Client: The target is the solute-binding protein family 3/N-terminal domain-containing protein from Micrococcales.

Target sequence: MVASVLLAATLTGCGLRIPTDPEGTLDLIRARQTLRVGISHHPPRITATPPAPPTGPEIDLVHRYADHLGARITWTVDTEAALVEGLHHGRIDLVAAGLDTTSPWATEIGMTRAYQQEQTPDGTTRRYVMAVPAGENALLSDLERWLDQAVQENR

Starting minibinder: NPDYYFKKYLKKFLKYFTELLDFYLTEGAKSPEAKKIYQEEKKTQLDHFDRHLNNYLKAKKKEQ

Structure prediction before any mutation:
Amino acid sequence: MVASVLLAATLTGCGLRIPTDPEGTLDLIRARQTLRVGISHHPPRITATPPAPPTGPEIDLVHRYADHLGARITWTVDTEAALVEGLHHGRIDLVAAGLDTTSPWATEIGMTRAYQQEQTPDGTTRRYVMAVPAGENALLSDLERWLDQAVQENR
Amino acid sequence: NPDYYFKKYLKKFLKYFTELLDFYLTEGAKSPEAKKIYQEEKKTQLDHFDRHLNNYLKAKKKEQ
Repeated sequence: MVASVLLAATLTGCGLRIPTDPEGTLDLIRARQTLRVGISHHPPRITATPPAPPTGPEIDLVHRYADHLGARITWTVDTEAALVEGLHHGRIDLVAAGLDTTSPWATEIGMTRAYQQEQTPDGTTRRYVMAVPAGENALLSDLERWLDQAVQENR
Repeated sequence: NPDYYFKKYLKKFLKYFTELLDFYLTEGAKSPEAKKIYQEEKKTQLDHFDRHLNNYLKAKKKEQ
């Protein structure tokens, strides 16, 4: 076995070769080891009151997803509209803002399928999602698979 | 503008789906592991397409 074949085998063992998105954000996140996350204050799921670090169950999921990617997080706290602009302009990789399936931004962003639902006190059902830039197909797929596993494991 | 965003998504989807098909034809036919990756990602991408299309069609109805 030639040495180049051995090196290829070790790289294959570290990660499966899957299709990349052209200029894909998932590959960039892994390469720079940084996940750029936009958040809005949305208690109790997200408490985002700078300068205090953000907290809440949605923030905990983002931390764990960043660990899955091998990435540190940079946080941007802003309104949903500003965060969506950040997605459009490639300044934000992921939005966690207590979004649900009724979001008015659904045509502009890559929304996950609902990963969790909850009955609110007024009798409505909220089906929570997160968002990535539109057309970030590999990132959206990876996030959705991870969220489904993470929520199932922590029921 | 729902037309703008859907066309933006569609262009990226077609490019990514073409790369997924190329993955199948070069790697997926050669190993069960690669075939499974292809089949799972194909299902995911078709589900994404259906969601984007449905959201687009709903937005177009509201413009009328």

Consultant: All structures and binding effects here come from computation, not measurement.

Client: Relative to the starting design, is the Y16E variant a tighter or a looser binder?

Consultant: Tighter, by prediction, so it becomes the running best. On the binder's first helix, Y16 lies against target P19, T20, D21, N137 and A138. Glutamate gives up most of that packing and sits near the like-charged D21, but hydrogen-bonds to N137, as binder H48 now does too. These bonds may outweigh the losses.

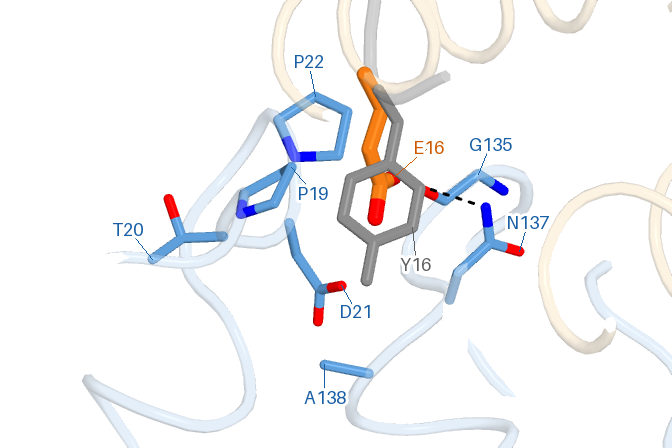
Y16E near target P19, D21 and N137, with the old side chain gray, the new one orange and target residues blue. The close-ups each come from a single predicted structure, whose polar contacts are dashed; some don't hold up in repeat predictions, and the text doesn't count them.

Client: I wonder whether F23L makes this a weaker binder.

Consultant: Not weaker; it is predicted to be stronger, in fact, and is carried forward. This first-helix phenylalanine touches target L16, R17 and I18, while leucine shifts along to R17, I18 and P19. Binder E19 also gains a hydrogen bond to the target's T20 backbone. The smaller hydrophobic side chain may let the helix settle against this loop.

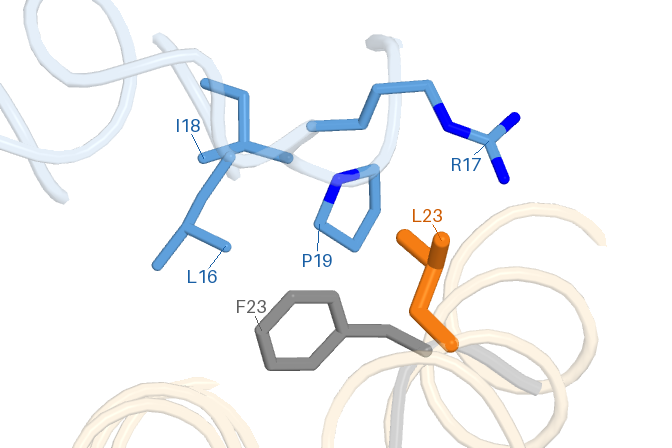
F23L beside target L16, R17, I18 and P19.

Client: Determine whether binding rises after L23Q.

Consultant: No, predicted binding falls. Glutamine still reaches target R17 and P19 but loses I18, and binder E16 loses target P19 and T20. A polar amide probably suits this nonpolar patch less well than leucine.

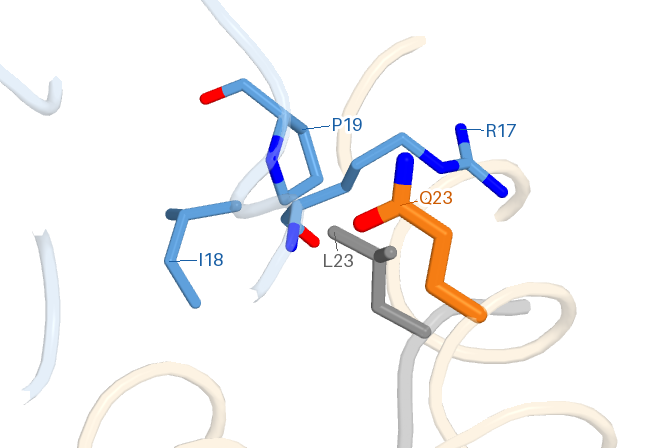
L23Q beside target R17, I18 and P19.

Client: Against the running best, is A59R tighter or looser?

Consultant: Neither; computed affinity is about the same, so alanine stays. Near the end of the second helix, A59 only grazes target T107. Arginine rests against it more fully, apparently adding little at this edge of the interface.

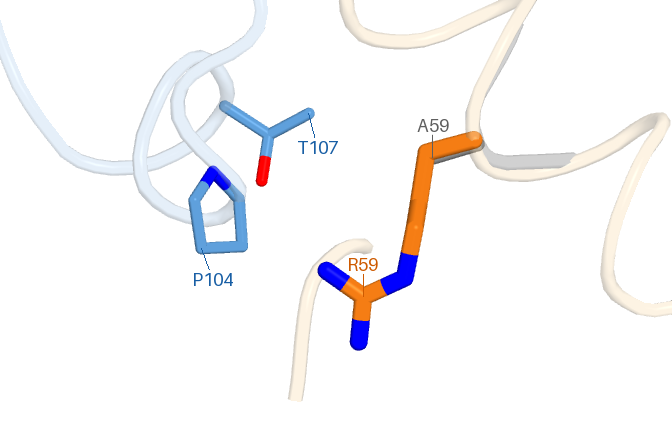
A59R near target P104 and T107.

Client: Do E16Y and T44I together weaken binding?

Consultant: The pair is predicted to be no weaker, just about equivalent, and is not kept. Tyrosine regains packing against target D21 and A138, but hydrogen bonds from binder E19 to the target's T20 backbone and from binder H48 to target N137 disappear. On the second helix, either residue at position 44 merely brushes target S141. The separate effects are unknown.

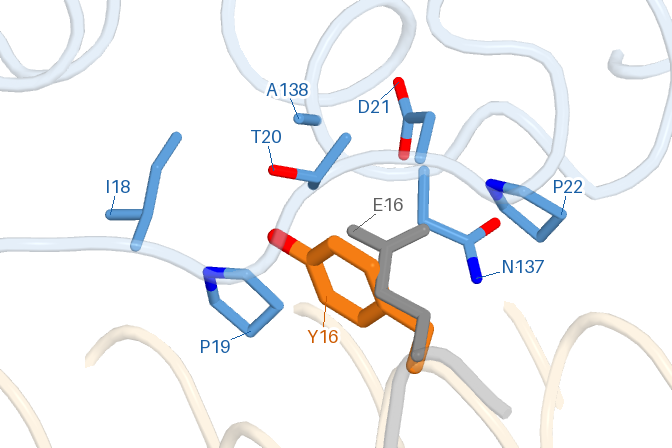
E16Y among target P19, D21, N137 and A138.

Client: Does binding rise after E41A?

Consultant: No, it is expected to fall. E41, on the second helix, lies against target P19, whereas alanine makes no lasting contact. Its methyl group is probably too short to span the gap.

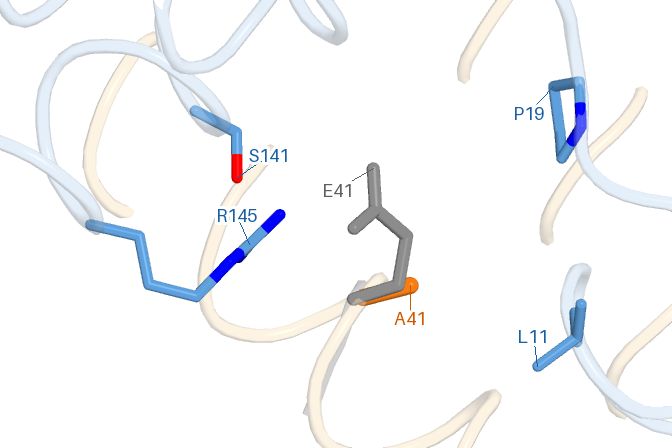
E41A with target L11, P19, S141 and R145.

Client: Is the E40Y variant tighter or looser than the running best?

Consultant: Much looser, as modelled. Binder E40 hydrogen-bonds to target S4, while tyrosine only skims target R145. The bulky ring seems to give up a polar contact without finding a surface to cover.

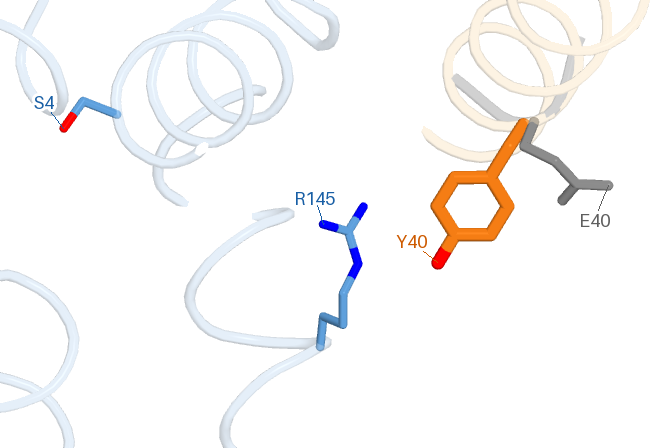
E40Y near target S4 and R145.

Client: Can you tell me if H52Y makes the binder weaker?

Consultant: Yes, it is predicted to be weaker. Both residues hydrogen-bond from the second helix to the target's T107 backbone, and tyrosine adds packing there. However, binder E41 no longer rests against target P19, nor binder H48 against target E144. The larger ring may nudge the helix out of place.

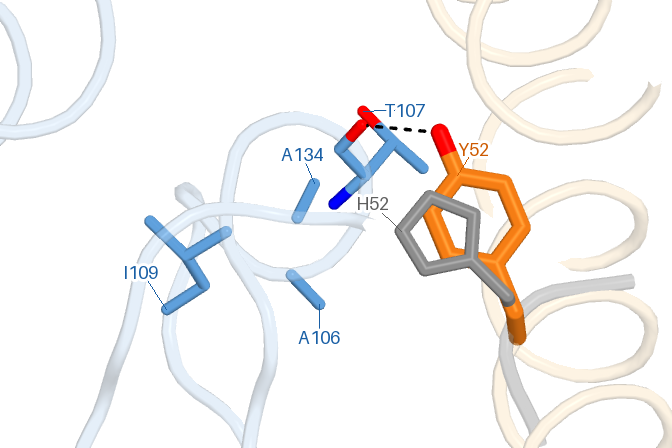
H52Y beside target A106, T107 and I109.

Client: Determine whether binding rises after E19W with H48N.

Consultant: No, computed binding falls steeply. Binder E19 hydrogen-bonds to target T20, and binder H48 bonds to target N137 and E144 while touching L140 and S141. The variant cannot be placed reliably on the target, so its contacts are unknown. Either substitution could disrupt an anchor, tryptophan through bulk or asparagine through shorter reach.

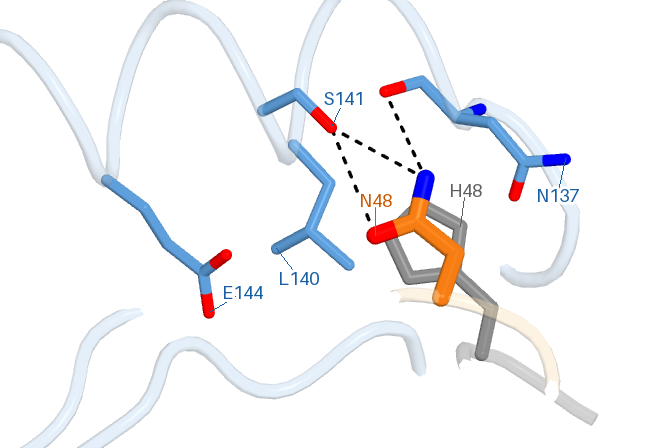
H48N with target N137, L140, S141 and E144.

Client: Is the variant with F17L and H52Y tighter or looser?

Consultant: Far looser, by prediction. Neither residue at binder position 17 holds a target contact. Y52 again leans on target T107, while binder E19 loses its bond to the target's T20 backbone. H52Y alone costs less, so F17 may support the binder's own fold.

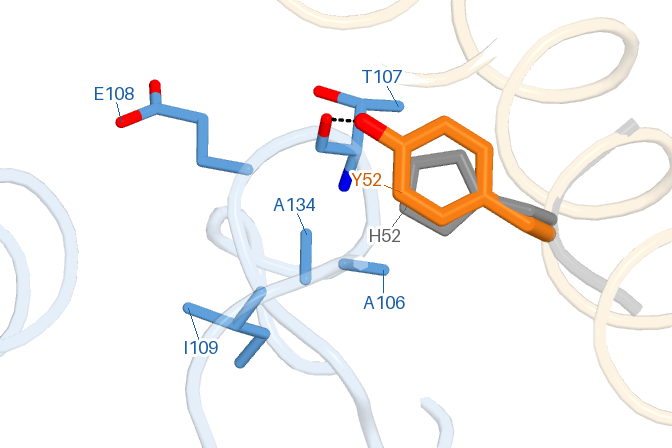
H52Y near target T107, E108 and I109.

Client: I wonder whether L23D weakens binding.

Consultant: Yes, the modelled binding is weaker. Aspartate forms a salt bridge with target R17 but gives up leucine's contacts with target I18 and P19. Together with L23Q, this suggests that hydrophobic coverage matters more here than pairing a charge.

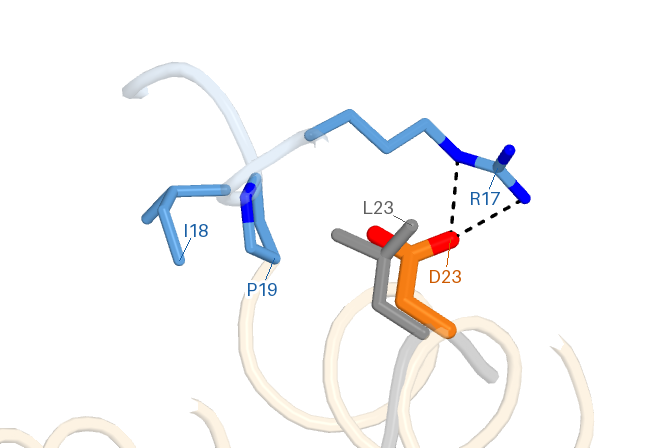
L23D beside target R17, I18 and P19.

Client: Does binding rise after R51E?

Consultant: No, it is predicted to drop sharply. From the second helix, R51 forms a salt bridge with target E144, bonds to the M111 backbone and lies against R113 despite their shared charge. Glutamate yields no dependable bound structure. It might seem a partner for target R113, but it probably repels E144 and cannot donate that backbone hydrogen bond.

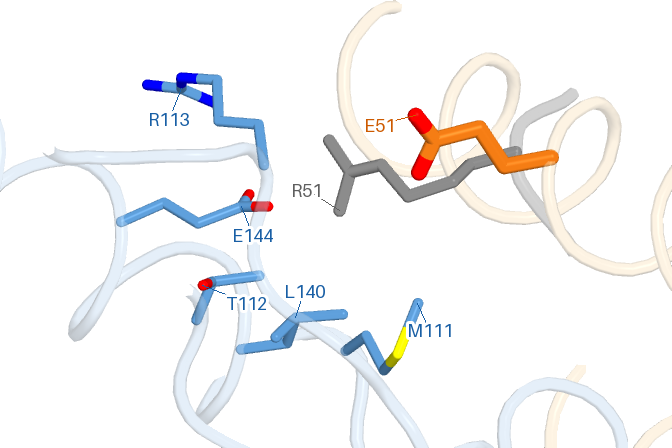
R51E with target M111, R113 and E144.

Client: Relative to the running best, is E16Y with K36E tighter or looser?

Consultant: Tighter, as computed, and both substitutions are carried forward. Y16 covers target P19, D21, N137 and A138, removing a negative charge beside D21. On the second helix, position 36 trades a faint contact with target S4 for one with L7. Binder K12 gains a salt bridge to target E23 and a bond from its backbone to target N137, and binder K15 bonds to the target's T20 backbone. Neither substitution is tried alone here, so the credit belongs to the pair.

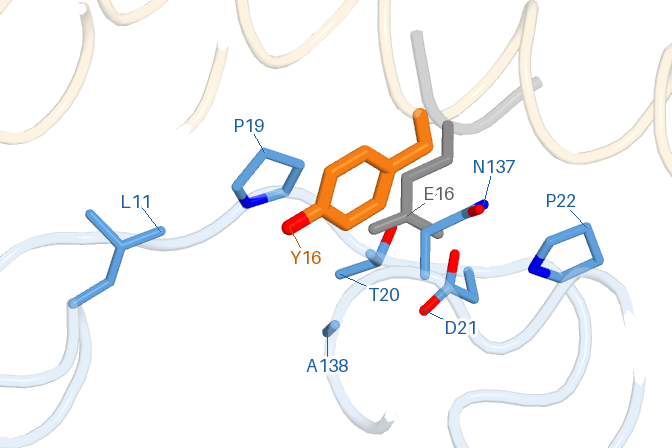
E16Y among target P19, D21, N137 and A138.

Client: Do E40D and Q45P make a weaker binder?

Consultant: Yes, weaker in the prediction. Binder position 40 now has no stable contact with either acid. Binder Q45 hydrogen-bonds to the target's N137 backbone, whereas proline only touches that residue. Proline can also distort a helix, though its share of the loss is not isolated.

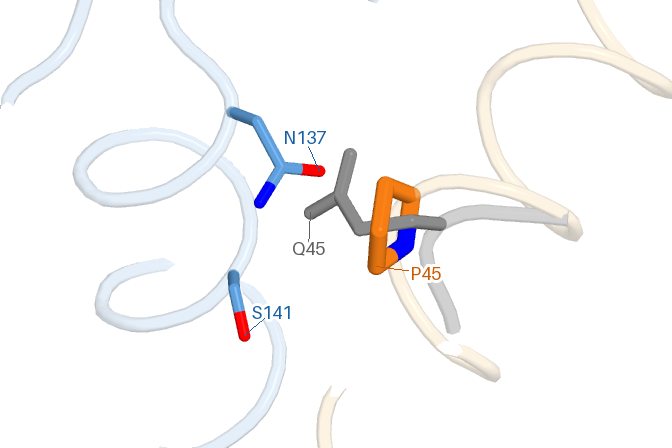
Q45P near target N137 and S141.

Client: Determine whether binding rises after E19D and E36F.

Consultant: No, expected binding falls. Binder D19 keeps touching target P19 but loses glutamate's hydrogen bonds to target T20, plausibly because it is one carbon shorter. Binder F36 loses the faint contact with target L7. Either change could contribute.

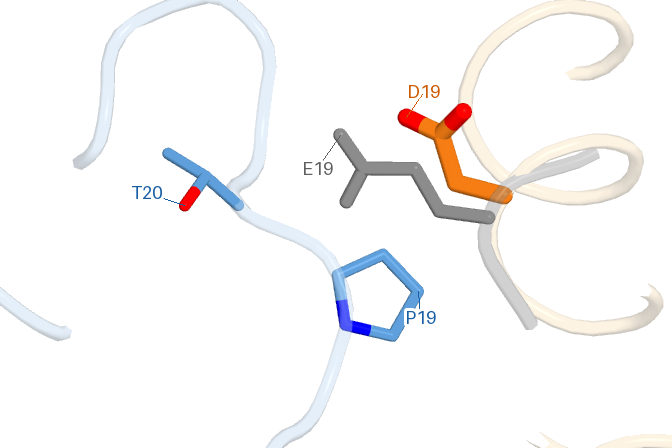
E19D beside target P19 and T20.

Client: Is the Y9L variant tighter or looser?

Consultant: Much looser, by prediction. On the first helix, Y9 only grazes target G135 and N137. Leucine settles against target A134, but binder K12 loses its links to target E23 and N137. The tyrosine may help position its neighbors.

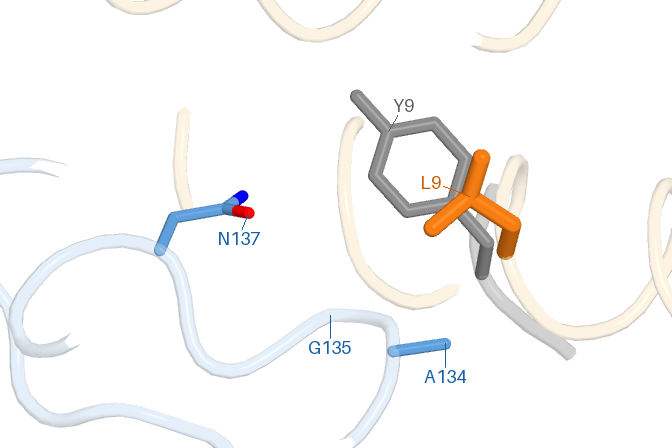
Y9L near target A134, G135 and N137.

Client: Can you tell me if F13S weakens binding?

Consultant: Yes, predicted binding is far weaker. Binder F13 makes only slight contact with target N137, and serine hydrogen-bonds to it. Yet binder K12 and K15 lose bonds to the target, suggesting that the ring provides structural support which a small polar group cannot replace.

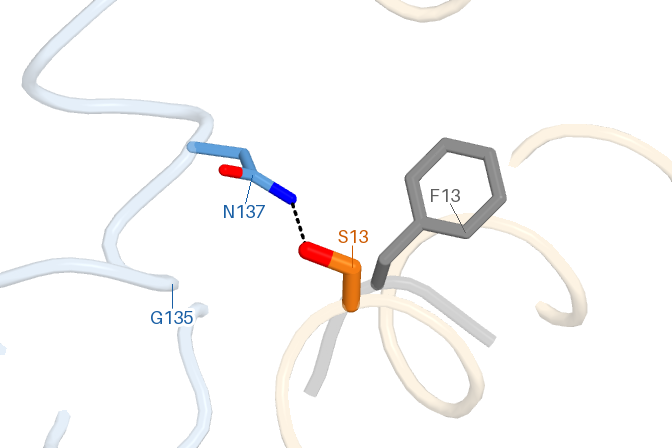
F13S near target G135 and N137.

Client: Does binding rise after E41S?

Consultant: No, computed binding falls a long way. In this running best, E41 touches target L11, hydrogen-bonds to S141 and forms a salt bridge with R145. Serine keeps none of these. Like alanine, it appears to lack the necessary reach, and it carries no charge.

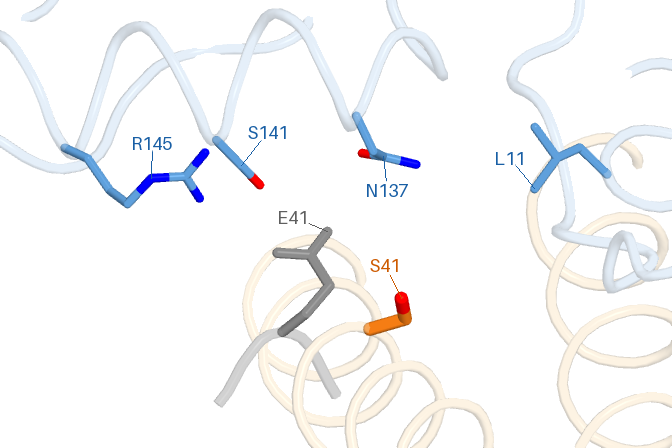
E41S with target L11, S141 and R145.

Client: Against the running best, is K35R tighter or looser?

Consultant: Far looser, as modelled. Neither residue at this second-helix position steadily touches the target. Binder K12 and K15 lose bonds across the interface, but the contacts do not explain why such a conservative substitution costs so much.

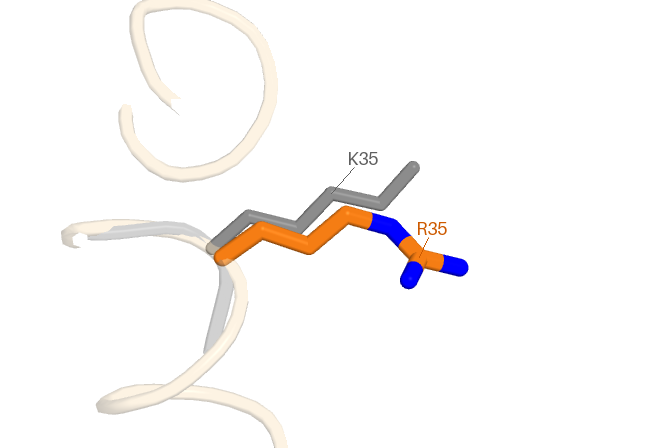
K35R on the binder, with no target residue close enough to draw.

Client: Which design is best overall?

Consultant: The one carrying F23L and K36E, with position 16 back to tyrosine. It is predicted to bind far better than the start, with a confidently modelled interface.

Final sequence: NPDYYFKKYLKKFLKYFTELLDLYLTEGAKSPEAKEIYQEEKKTQLDHFDRHLNNYLKAKKKEQ

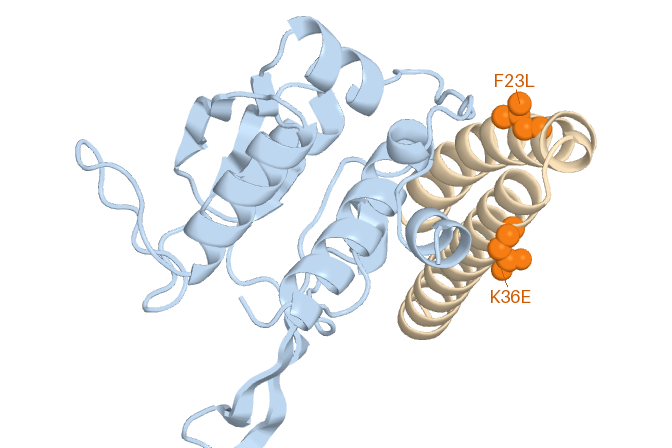
The final complex, with the target pale blue, the binder pale orange and side chains that differ from the start as orange spheres.

Client: What does this target want from a binder?

Consultant: The predictions favor a first helix that follows the target loop from R17 to E23. That means a compact hydrophobic leucine at binder position 23, glutamate at 19 and lysine at 15 to bond with target T20, and lysine at 12 to pair with target E23. Binder position 16 can take tyrosine or glutamate, depending on the surrounding sequence.

On the second helix, they favor long charged side chains, with binder E41 facing target R145 and binder R51 facing target E144. Between them, binder Q45 and H48 supply hydrogen bonds to target N137 and E144, respectively.

They disfavor polar residues at binder position 23, short ones at 41, charge reversal at 51 and tyrosine at 40 or 52. They also favor keeping binder Y9, F13 and K35, whose replacement is costly even though they have little or no contact with the target.